Scientist: The binder covers a largely acidic patch on an acylphosphatase from Roseibacillus, formed by helices and their adjoining loops.

The target sequence is: MIARQTIFEGRVQGVGFRYSCKELAKGYDLTGSVENLPDGTVRLILQGEAHEIDEYLQDLSEESALAHHIKGSLTTPVEVDENRIGFLILK

The starting design, a 91-residue minibinder, is: SLRVLSDEQMERYLEFAEARVSKYSELLASGAANNPVVLKKADRLLDGALERFEKKVERSYGKLSEKNREIADKLIERLQKILEKIKEKLQ

Backbone model:
Amino acid sequence: MIARQTIFEGRVQGVGFRYSCKELAKGYDLTGSVENLPDGTVRLILQGEAHEIDEYLQDLSEESALAHHIKGSLTTPVEVDENRIGFLILK
Amino acid sequence: SLRVLSDEQMERYLEFAEARVSKYSELLASGAANNPVVLKKADRLLDGALERFEKKVERSYGKLSEKNREIADKLIERLQKILEKIKEKLQ
């Protein structure tokens, strides 16, 4: 059980990106959240086994209809939140 | 939306599939395999993961090396057998 944050840059707000993240998450054994940040980026939090997180991120970047909107991303470790349930859109 | 994967891209998905073989083989060998709630979740997640993996392999097959075709075919078979065992325990 680990948790990672990915910050996405690009044309990622106002294009259905957060809903795509939530729909994709349904196929994985993950919890987390996605939210628009005031600087125009999107914050994605994924919590689960490393291989589930890694496959999710690879599918999002290579298979998603919105993959071409992603100009850059940075993934960093974050603390596990033991109270996290499901996958939530926060904004 | 579904892309044909290069041989190198497929290798990453082979690694993810290998991780799932290990995870669910361990689950079946453990006391957790006697819990129907655990088995029902495993059935749903593994069935979805196998479907995603099979589709990637199917659409990419002609572009894969012979080595990676063999590995992919073997992993599909192993995952299918694990899923069958899970379904048997749920009966």
């Amino acid at each position: 059980m680990i948790a990672r944050q990915t910050i996405f840059e690009g044309r990622v707000q106002g294009v259905g990106f957060r809903y795509s993240c939530k729909e994709l998450a349904k196929g994985y054994d993950l919890t987390g959240s996605v939210e628009n940040l005031p600087d125009g980026t999107v914050r994605l939090i994924l919590q689960g086994e490393a291989h589930e997180i890694d496959e999710y991120l690879q599918d999002l970047s290579e298979e998603s209809a919105l993959a071409h909107h992603i100009k850059g991303s940075l993934t960093t470790p974050v603390e596990v939140d033991e109270n996290r349930i499901g996958f939530l859109i926060l904004k | 939306s579904l892309r044909v994967l290069s041989d190198e891209q497929m290798e990453r998905y082979l690694e993810f599939a290998e991780a799932r073989v290990s995870k669910y083989s361990e689950l079946l060998a453990s006391g957790a395999a006697n819990n129907p709630v655990v088995l029902k979740k495993a059935d749903r997640l593994l069935d979805g993961a196998l479907e995603r993996f099979e589709k990637k392999v199917e659409r990419s097959y002609g572009k894969l090396s012979e080595k990676n075709r063999e590995i992919a075919d073997k992993l599909i078979e192993r995952l299918q057998k694990i899923l069958e065992k899970i379904k048997e325990k749920l009966q």

Colleague: Its first two helices make most of the contacts. Every structure and outcome here is a computed prediction, untested by experiment.

Scientist: Each candidate edits the current lead, initially the starting design. Binder Arg59, in helix 2, forms a salt bridge with target Glu63. Does Arg59 to Lys improve, impair or maintain binding?

Colleague: It likely maintains it. Lysine makes no lasting target contact, so that bridge seems dispensable. The lead keeps arginine.

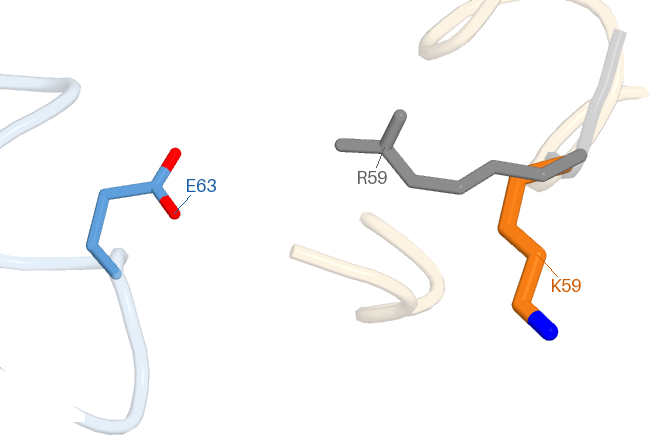
Arg59 to Lys near target Glu63, with the old side chain gray, the new one orange and target residues blue. The close-ups each come from a single predicted structure, whose polar contacts are dashed; the text goes by what most predictions agree on, which may be fewer bonds.

Scientist: Binder Arg20, in helix 1, forms salt bridges with target Glu52 and Glu55. Does Arg20 to Pro give the target a stronger partner?

Colleague: No, a far weaker one is predicted, with no reliable bound arrangement. Proline removes the charge and lacks the backbone NH a helix needs, and either could be responsible.

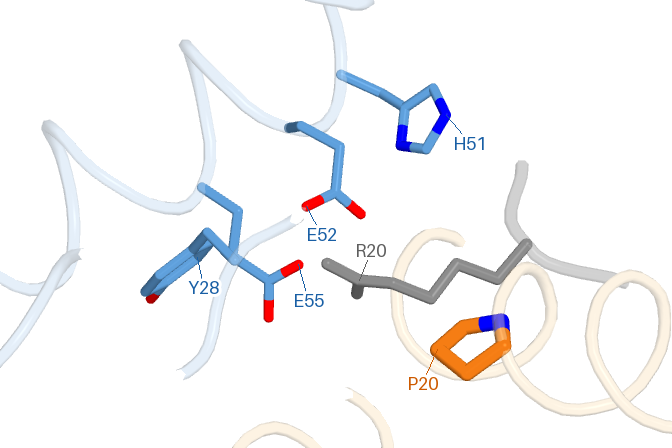
Arg20 to Pro, with target Tyr28, His51, Glu52 and Glu55.

Scientist: Next door, binder Ala19 rests against target His51. Would Ala19 to Pro make binding worse or better?

Colleague: Much worse, in the prediction. The binder finds no convincing placement, probably because proline distorts helix 1.

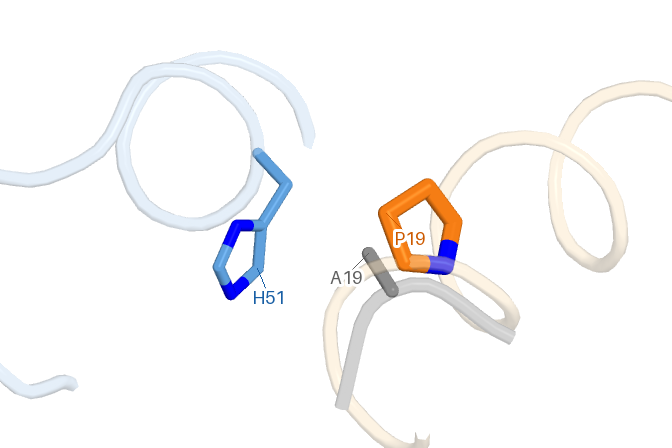
Ala19 to Pro, overlaid on the earlier pose, with target His51.

Scientist: Binder Arg3, in the opening loop, touches target Glu62 and hydrogen-bonds to its backbone. Tyr13, in helix 1, packs against target Glu55, Gln58 and Asp59, hydrogen-bonding to the last. What is your estimate for Arg3 to Lys with Tyr13 to Ser?

Colleague: Binding is likely maintained, and neither edit is kept. Lysine still touches Glu62, while serine only grazes Gln58. New contacts may compensate: binder Phe16 reaches target His51, binder Arg44 the backbone of target Lys26, and binder Lys56 target Glu55.

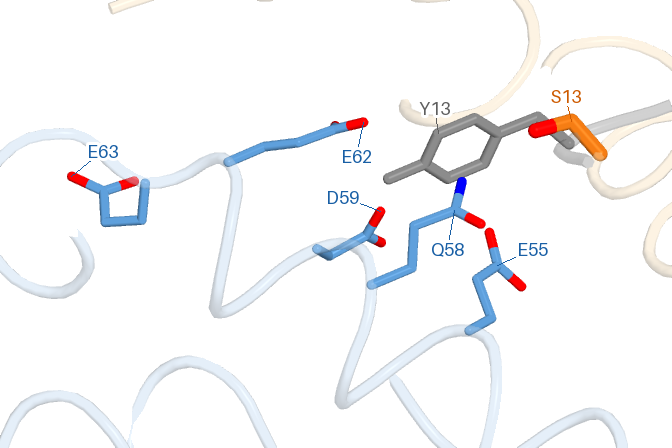
Tyr13 to Ser, with target Glu55, Gln58 and Asp59.

Scientist: Back at binder Ala19, against target His51, does Ala19 to Gln make a stronger partner?

Colleague: No, an equivalent one is expected, so alanine stays. Glutamine also packs against His51, and binder Arg44 gains a hydrogen bond to target Lys26's backbone. The position apparently accepts a longer side chain that suits a helix.

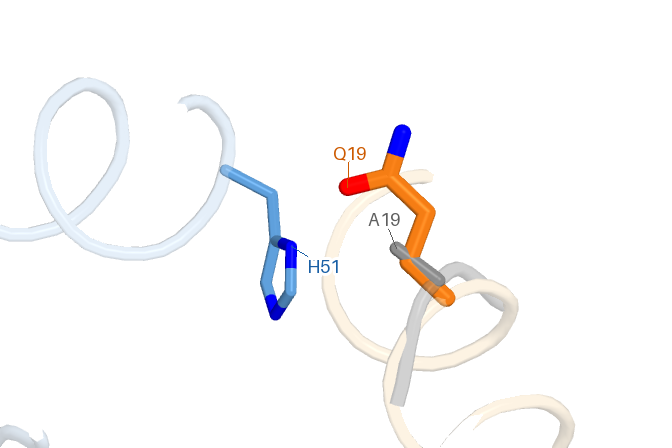
Ala19 to Gln beside target His51.

Scientist: Binder Phe16, in helix 1, lies against target Asp54 and Glu55. Would Phe16 to Lys be worse or better?

Colleague: Far worse, as modelled, with no dependable pose. Lysine looks suited to those acids, but the ring probably supplies broad packing that a flexible chain cannot.

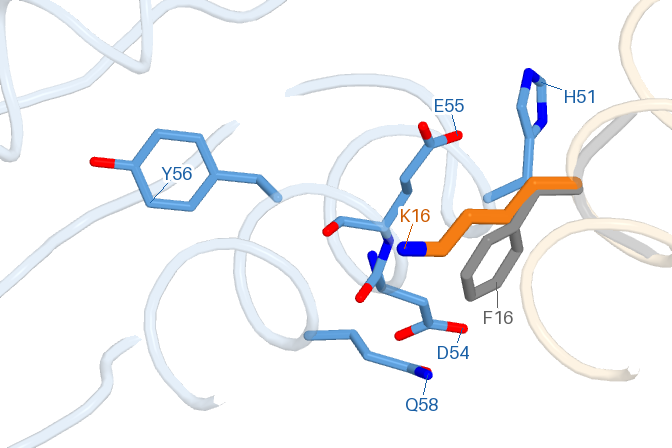
Phe16 to Lys, overlaid on the earlier pose, with target His51, Asp54 and Glu55.

Scientist: Binder Arg44, in helix 2, and Ser65, in a loop, have no stable target contacts. How do you estimate Arg44 to Phe with Ser65 to Thr?

Colleague: The pair likely improves binding, and this candidate becomes the current lead. Phenylalanine just brushes target Lys26, and threonine stays off the target. Those contacts don't explain the gain, and neither edit can be credited alone.

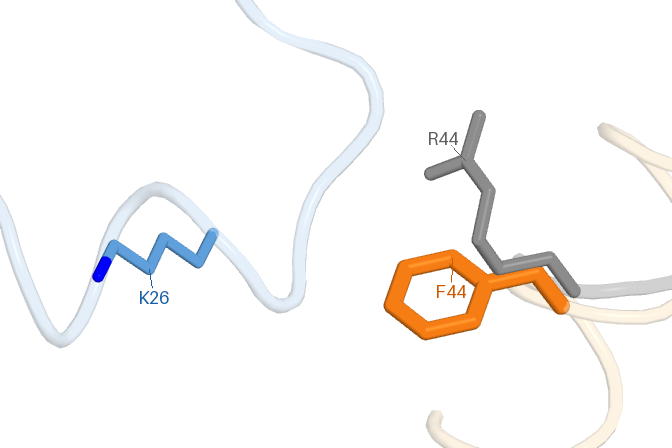
Arg44 to Phe near target Lys26.

Scientist: Binder Tyr13 still contacts target Glu55, Gln58 and Asp59. Does Tyr13 to Leu offer a stronger partner?

Colleague: No, a comparable one is predicted, and it isn't adopted. Leucine scarcely reaches Glu55, while binder Arg52 gains a hydrogen bond to target Tyr28 and binder Lys56 pairs with Glu55. Again the tyrosine looks replaceable.

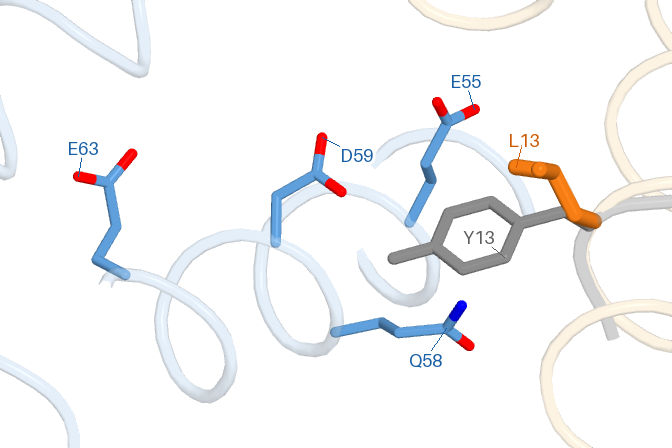
Tyr13 to Leu, with target Glu55, Gln58 and Asp59.

Scientist: Binder Arg52, in helix 2, hydrogen-bonds to target Gly27's backbone, packs against Tyr28 and forms a salt bridge with Glu55. Would Arg52 to Trp hurt or help?

Colleague: It is predicted to hurt badly, leaving no trustworthy pose. Tryptophan offers a packing surface, but presumably cannot replace arginine's charge and hydrogen-bonding geometry.

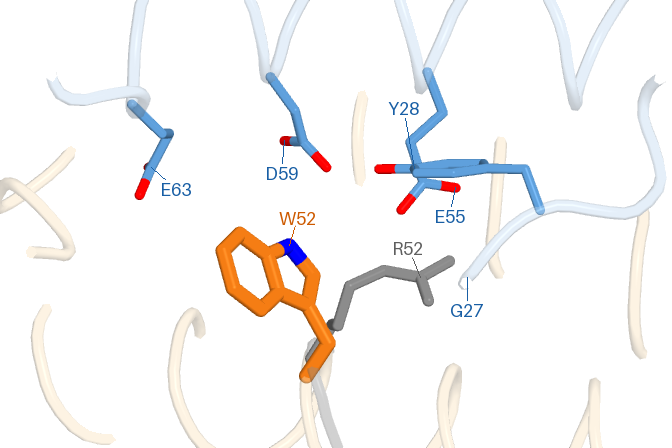
Arg52 to Trp, overlaid on the earlier pose, with target Gly27, Tyr28 and Glu55.

Scientist: Binder Lys23, in helix 1, forms a salt bridge with target Asp29. What should Lys23 to Arg do to binding?

Colleague: It likely impairs it. Arginine leaves Asp29 for target His51, while binder Ala19 loses His51 and binder Tyr13 loses target Glu55. New contacts, from binder Leu2 to target Glu63 and from Tyr13 to target Gln58's backbone, apparently don't compensate. Keeping the charge doesn't guarantee keeping the bridge.

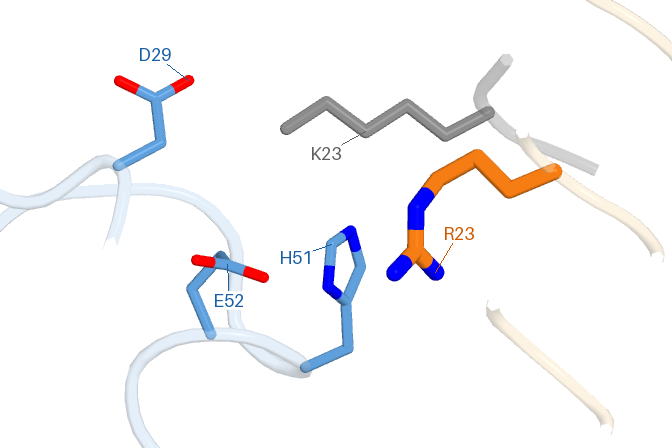
Lys23 to Arg, with target Asp29, His51 and Glu52.

Scientist: Binder Lys56, in helix 2, pairs with target Asp59 and packs against Glu63. Does Lys56 to Arg give a stronger partner?

Colleague: No, a weaker one is expected. Arginine bridges to target Glu55 and Asp59 but leaves Glu63. Its bulkier tip may fit less well, though the contacts offer no clear explanation.

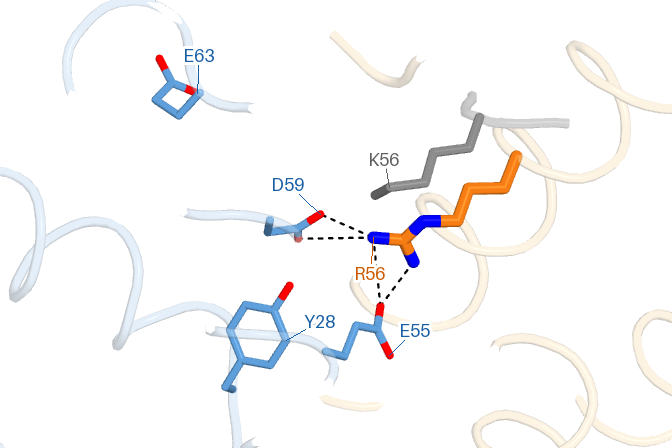
Lys56 to Arg, with target Glu55, Asp59 and Glu63.

Scientist: Take binder Tyr13 again, against target Glu55, Gln58 and Asp59. Would Tyr13 to Asn be worse or better?

Colleague: Better, by prediction, and it becomes the current lead. Asparagine hydrogen-bonds to Gln58. Binder Arg12 gains a salt bridge with target Asp54, binder Arg20 packs on target His51, and binder Lys56 pairs with Glu55. Serine and leucine brought no gain, so the amide pairing with Gln58 may matter more than simply shrinking the side chain.

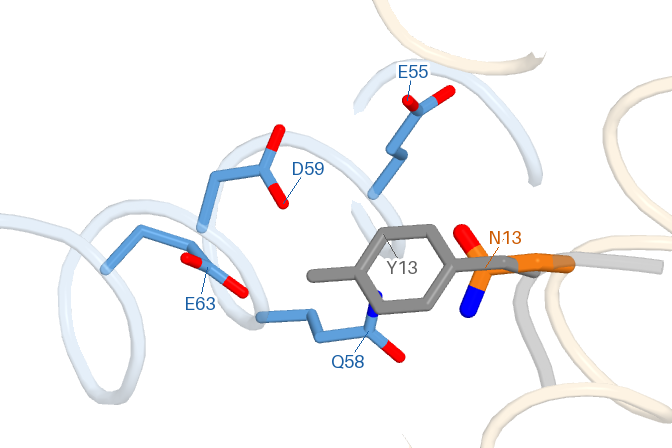
Tyr13 to Asn, with target Glu55, Gln58 and Asp59.

Scientist: In helix 2, binder Lys41 pairs with target Asp29, and binder Lys56 now with target Glu55 and Asp59. What is your estimate for Lys41 to Pro with Lys56 to Met?

Colleague: They likely impair binding severely, and no credible complex emerges. Both remove a positive charge facing acids, and proline may also bend the helix. Their shares can't be separated.

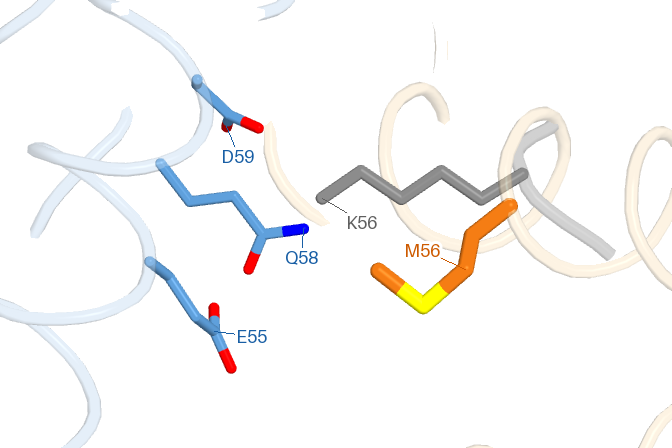
Lys56 to Met, with target Glu55, Gln58 and Asp59.

Scientist: Binder Phe16 now packs against target His51, Asp54 and Glu55. Does Phe16 to Arg make a stronger partner?

Colleague: No, a much weaker one is predicted. Arginine touches Glu55 and hydrogen-bonds to target Gln58, but binder Arg12, Asn13 and Arg20 lose target Asp54, Gln58 and His51, respectively. Together with the lysine result, this suggests the ring seats helix 1.

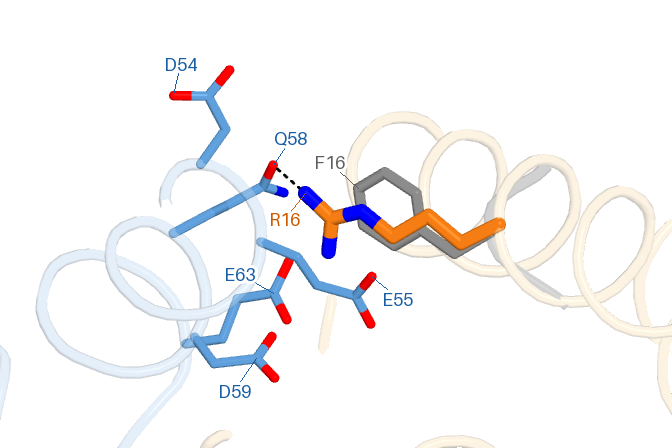
Phe16 to Arg, with the old binder overlaid on the new pose, near target Asp54, Glu55 and Gln58.

Scientist: Binder Arg52 holds target Gly27, Tyr28 and Glu55, now with a hydrogen bond to Tyr28 too. Would Arg52 to Pro make things worse or better?

Colleague: Far worse, as computed, with no settled placement. Proline gives up arginine's polar network and probably strains helix 2 as well.

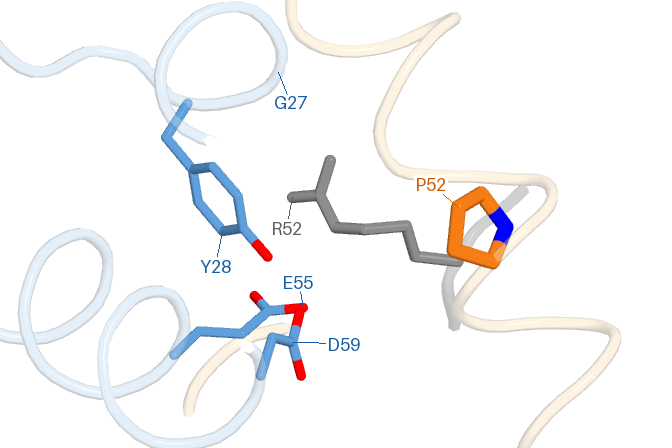
Arg52 to Pro, overlaid on the earlier pose, with target Gly27, Tyr28 and Glu55.

Scientist: With those same contacts at stake, estimate the binder edit Arg52 to Thr.

Colleague: It likely impairs binding greatly, again without a reliable pose. Threonine is polar but short and uncharged. Tryptophan, proline and threonine all fare similarly, which points to the loss of arginine itself.

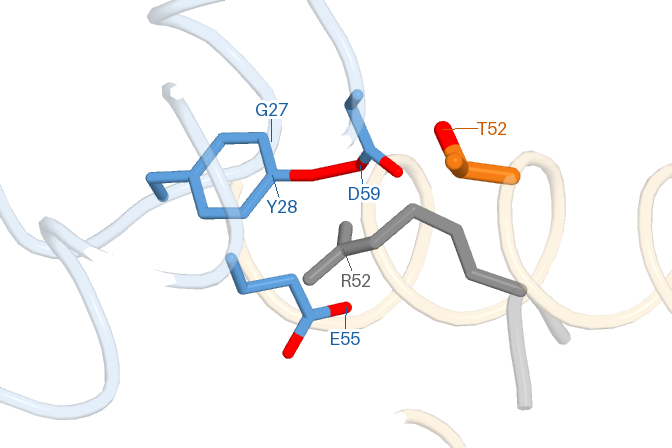
Arg52 to Thr, with target Gly27, Tyr28, Glu55 and Asp59.

Scientist: Binder Arg59 still pairs with target Glu63. Does Arg59 to Phe yield a stronger partner?

Colleague: No, a weaker one is modelled. Phenylalanine makes no persistent target contact. Lysine lost the bridge without penalty, so the cost may come from removing positive charge near an acidic surface, or from exposing a hydrophobic ring.

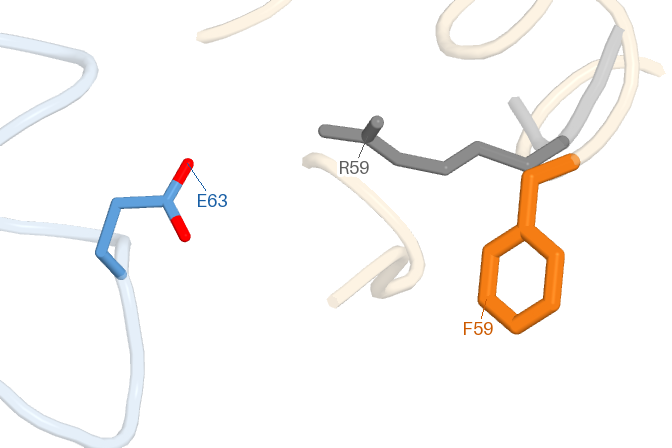
Arg59 to Phe near target Glu63.

Scientist: Binder Arg20 bridges to target Glu52 and Glu55 and now packs on His51. Would Arg20 to Lys be worse or better?

Colleague: Better, in the prediction, making it the current lead. Lysine keeps the salt bridges but leaves His51, and binder Lys56 loses Glu55. Its compact charged tip may suit these glutamates, though the contacts alone don't account for the gain.

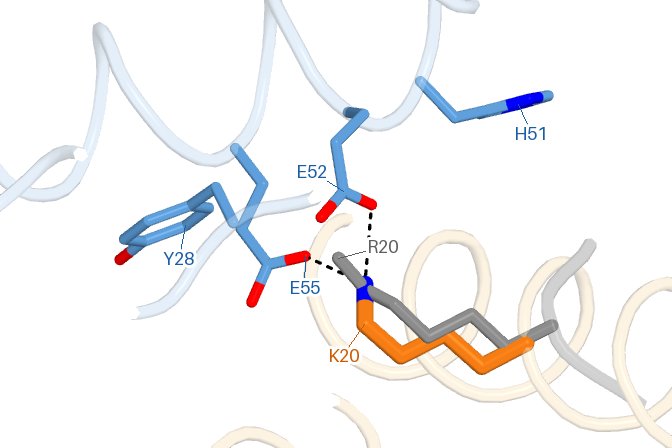
Arg20 to Lys, with target His51, Glu52 and Glu55.

Scientist: Binder Ala72, in helix 3, has no regular contact with the target. Does Ala72 to Gly improve, impair or maintain binding?

Colleague: It likely maintains it, and alanine stays. Glycine makes no contact either. It can loosen a helix, but any such effect seems not to reach the interface.

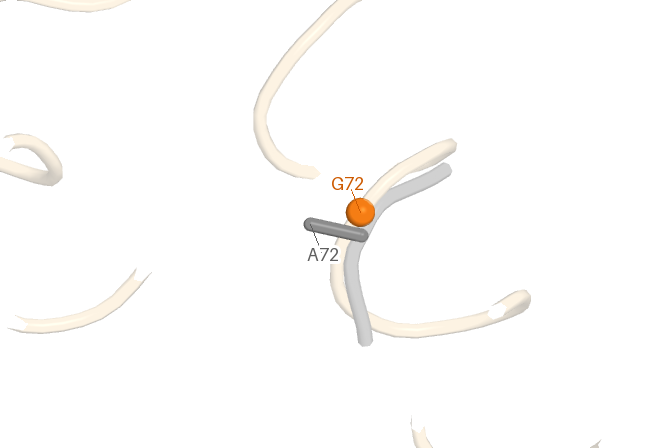
Ala72 to Gly, with no target residue close enough to draw.

Scientist: Which design comes out best overall?

Colleague: The one carrying Tyr13 to Asn, Arg20 to Lys, Arg44 to Phe and Ser65 to Thr. It is predicted to bind far better than the start, with a confidently modelled interface.

Its sequence is: SLRVLSDEQMERNLEFAEAKVSKYSELLASGAANNPVVLKKADFLLDGALERFEKKVERSYGKLTEKNREIADKLIERLQKILEKIKEKLQ

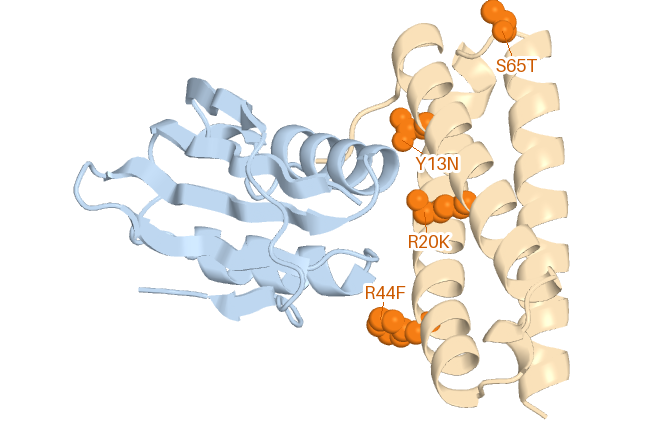
The final complex, with the target pale blue, the binder pale orange and side chains that differ from the start as orange spheres.

Scientist: So what does this target want from a binder?

Colleague: The predictions favor well-placed positive charges around a little packing. On binder helix 2, Arg52 reaches target Gly27, Tyr28, Glu55 and Asp59, while Leu45 covers target Gly27, Tyr28 and Asp29. On helix 1, Phe16's ring lies across target His51, Asp54 and Glu55. Binder position 13 does best with asparagine facing target Gln58, and position 19 accepts alanine or glutamine against His51.

Lysine is favored over arginine at binder position 20, facing target Glu52 and Glu55, at 23, facing Asp29, and at 56, facing Asp59. Binder Lys41 also pairs with Asp29, and position 59 seems to prefer a positive residue. Phe44 and Thr65 are supported only as a pair.

The predictions argue against proline in the contacting helices, replacing Arg52, and trading Phe16 for a positive charge merely because its neighbors on the target are acidic.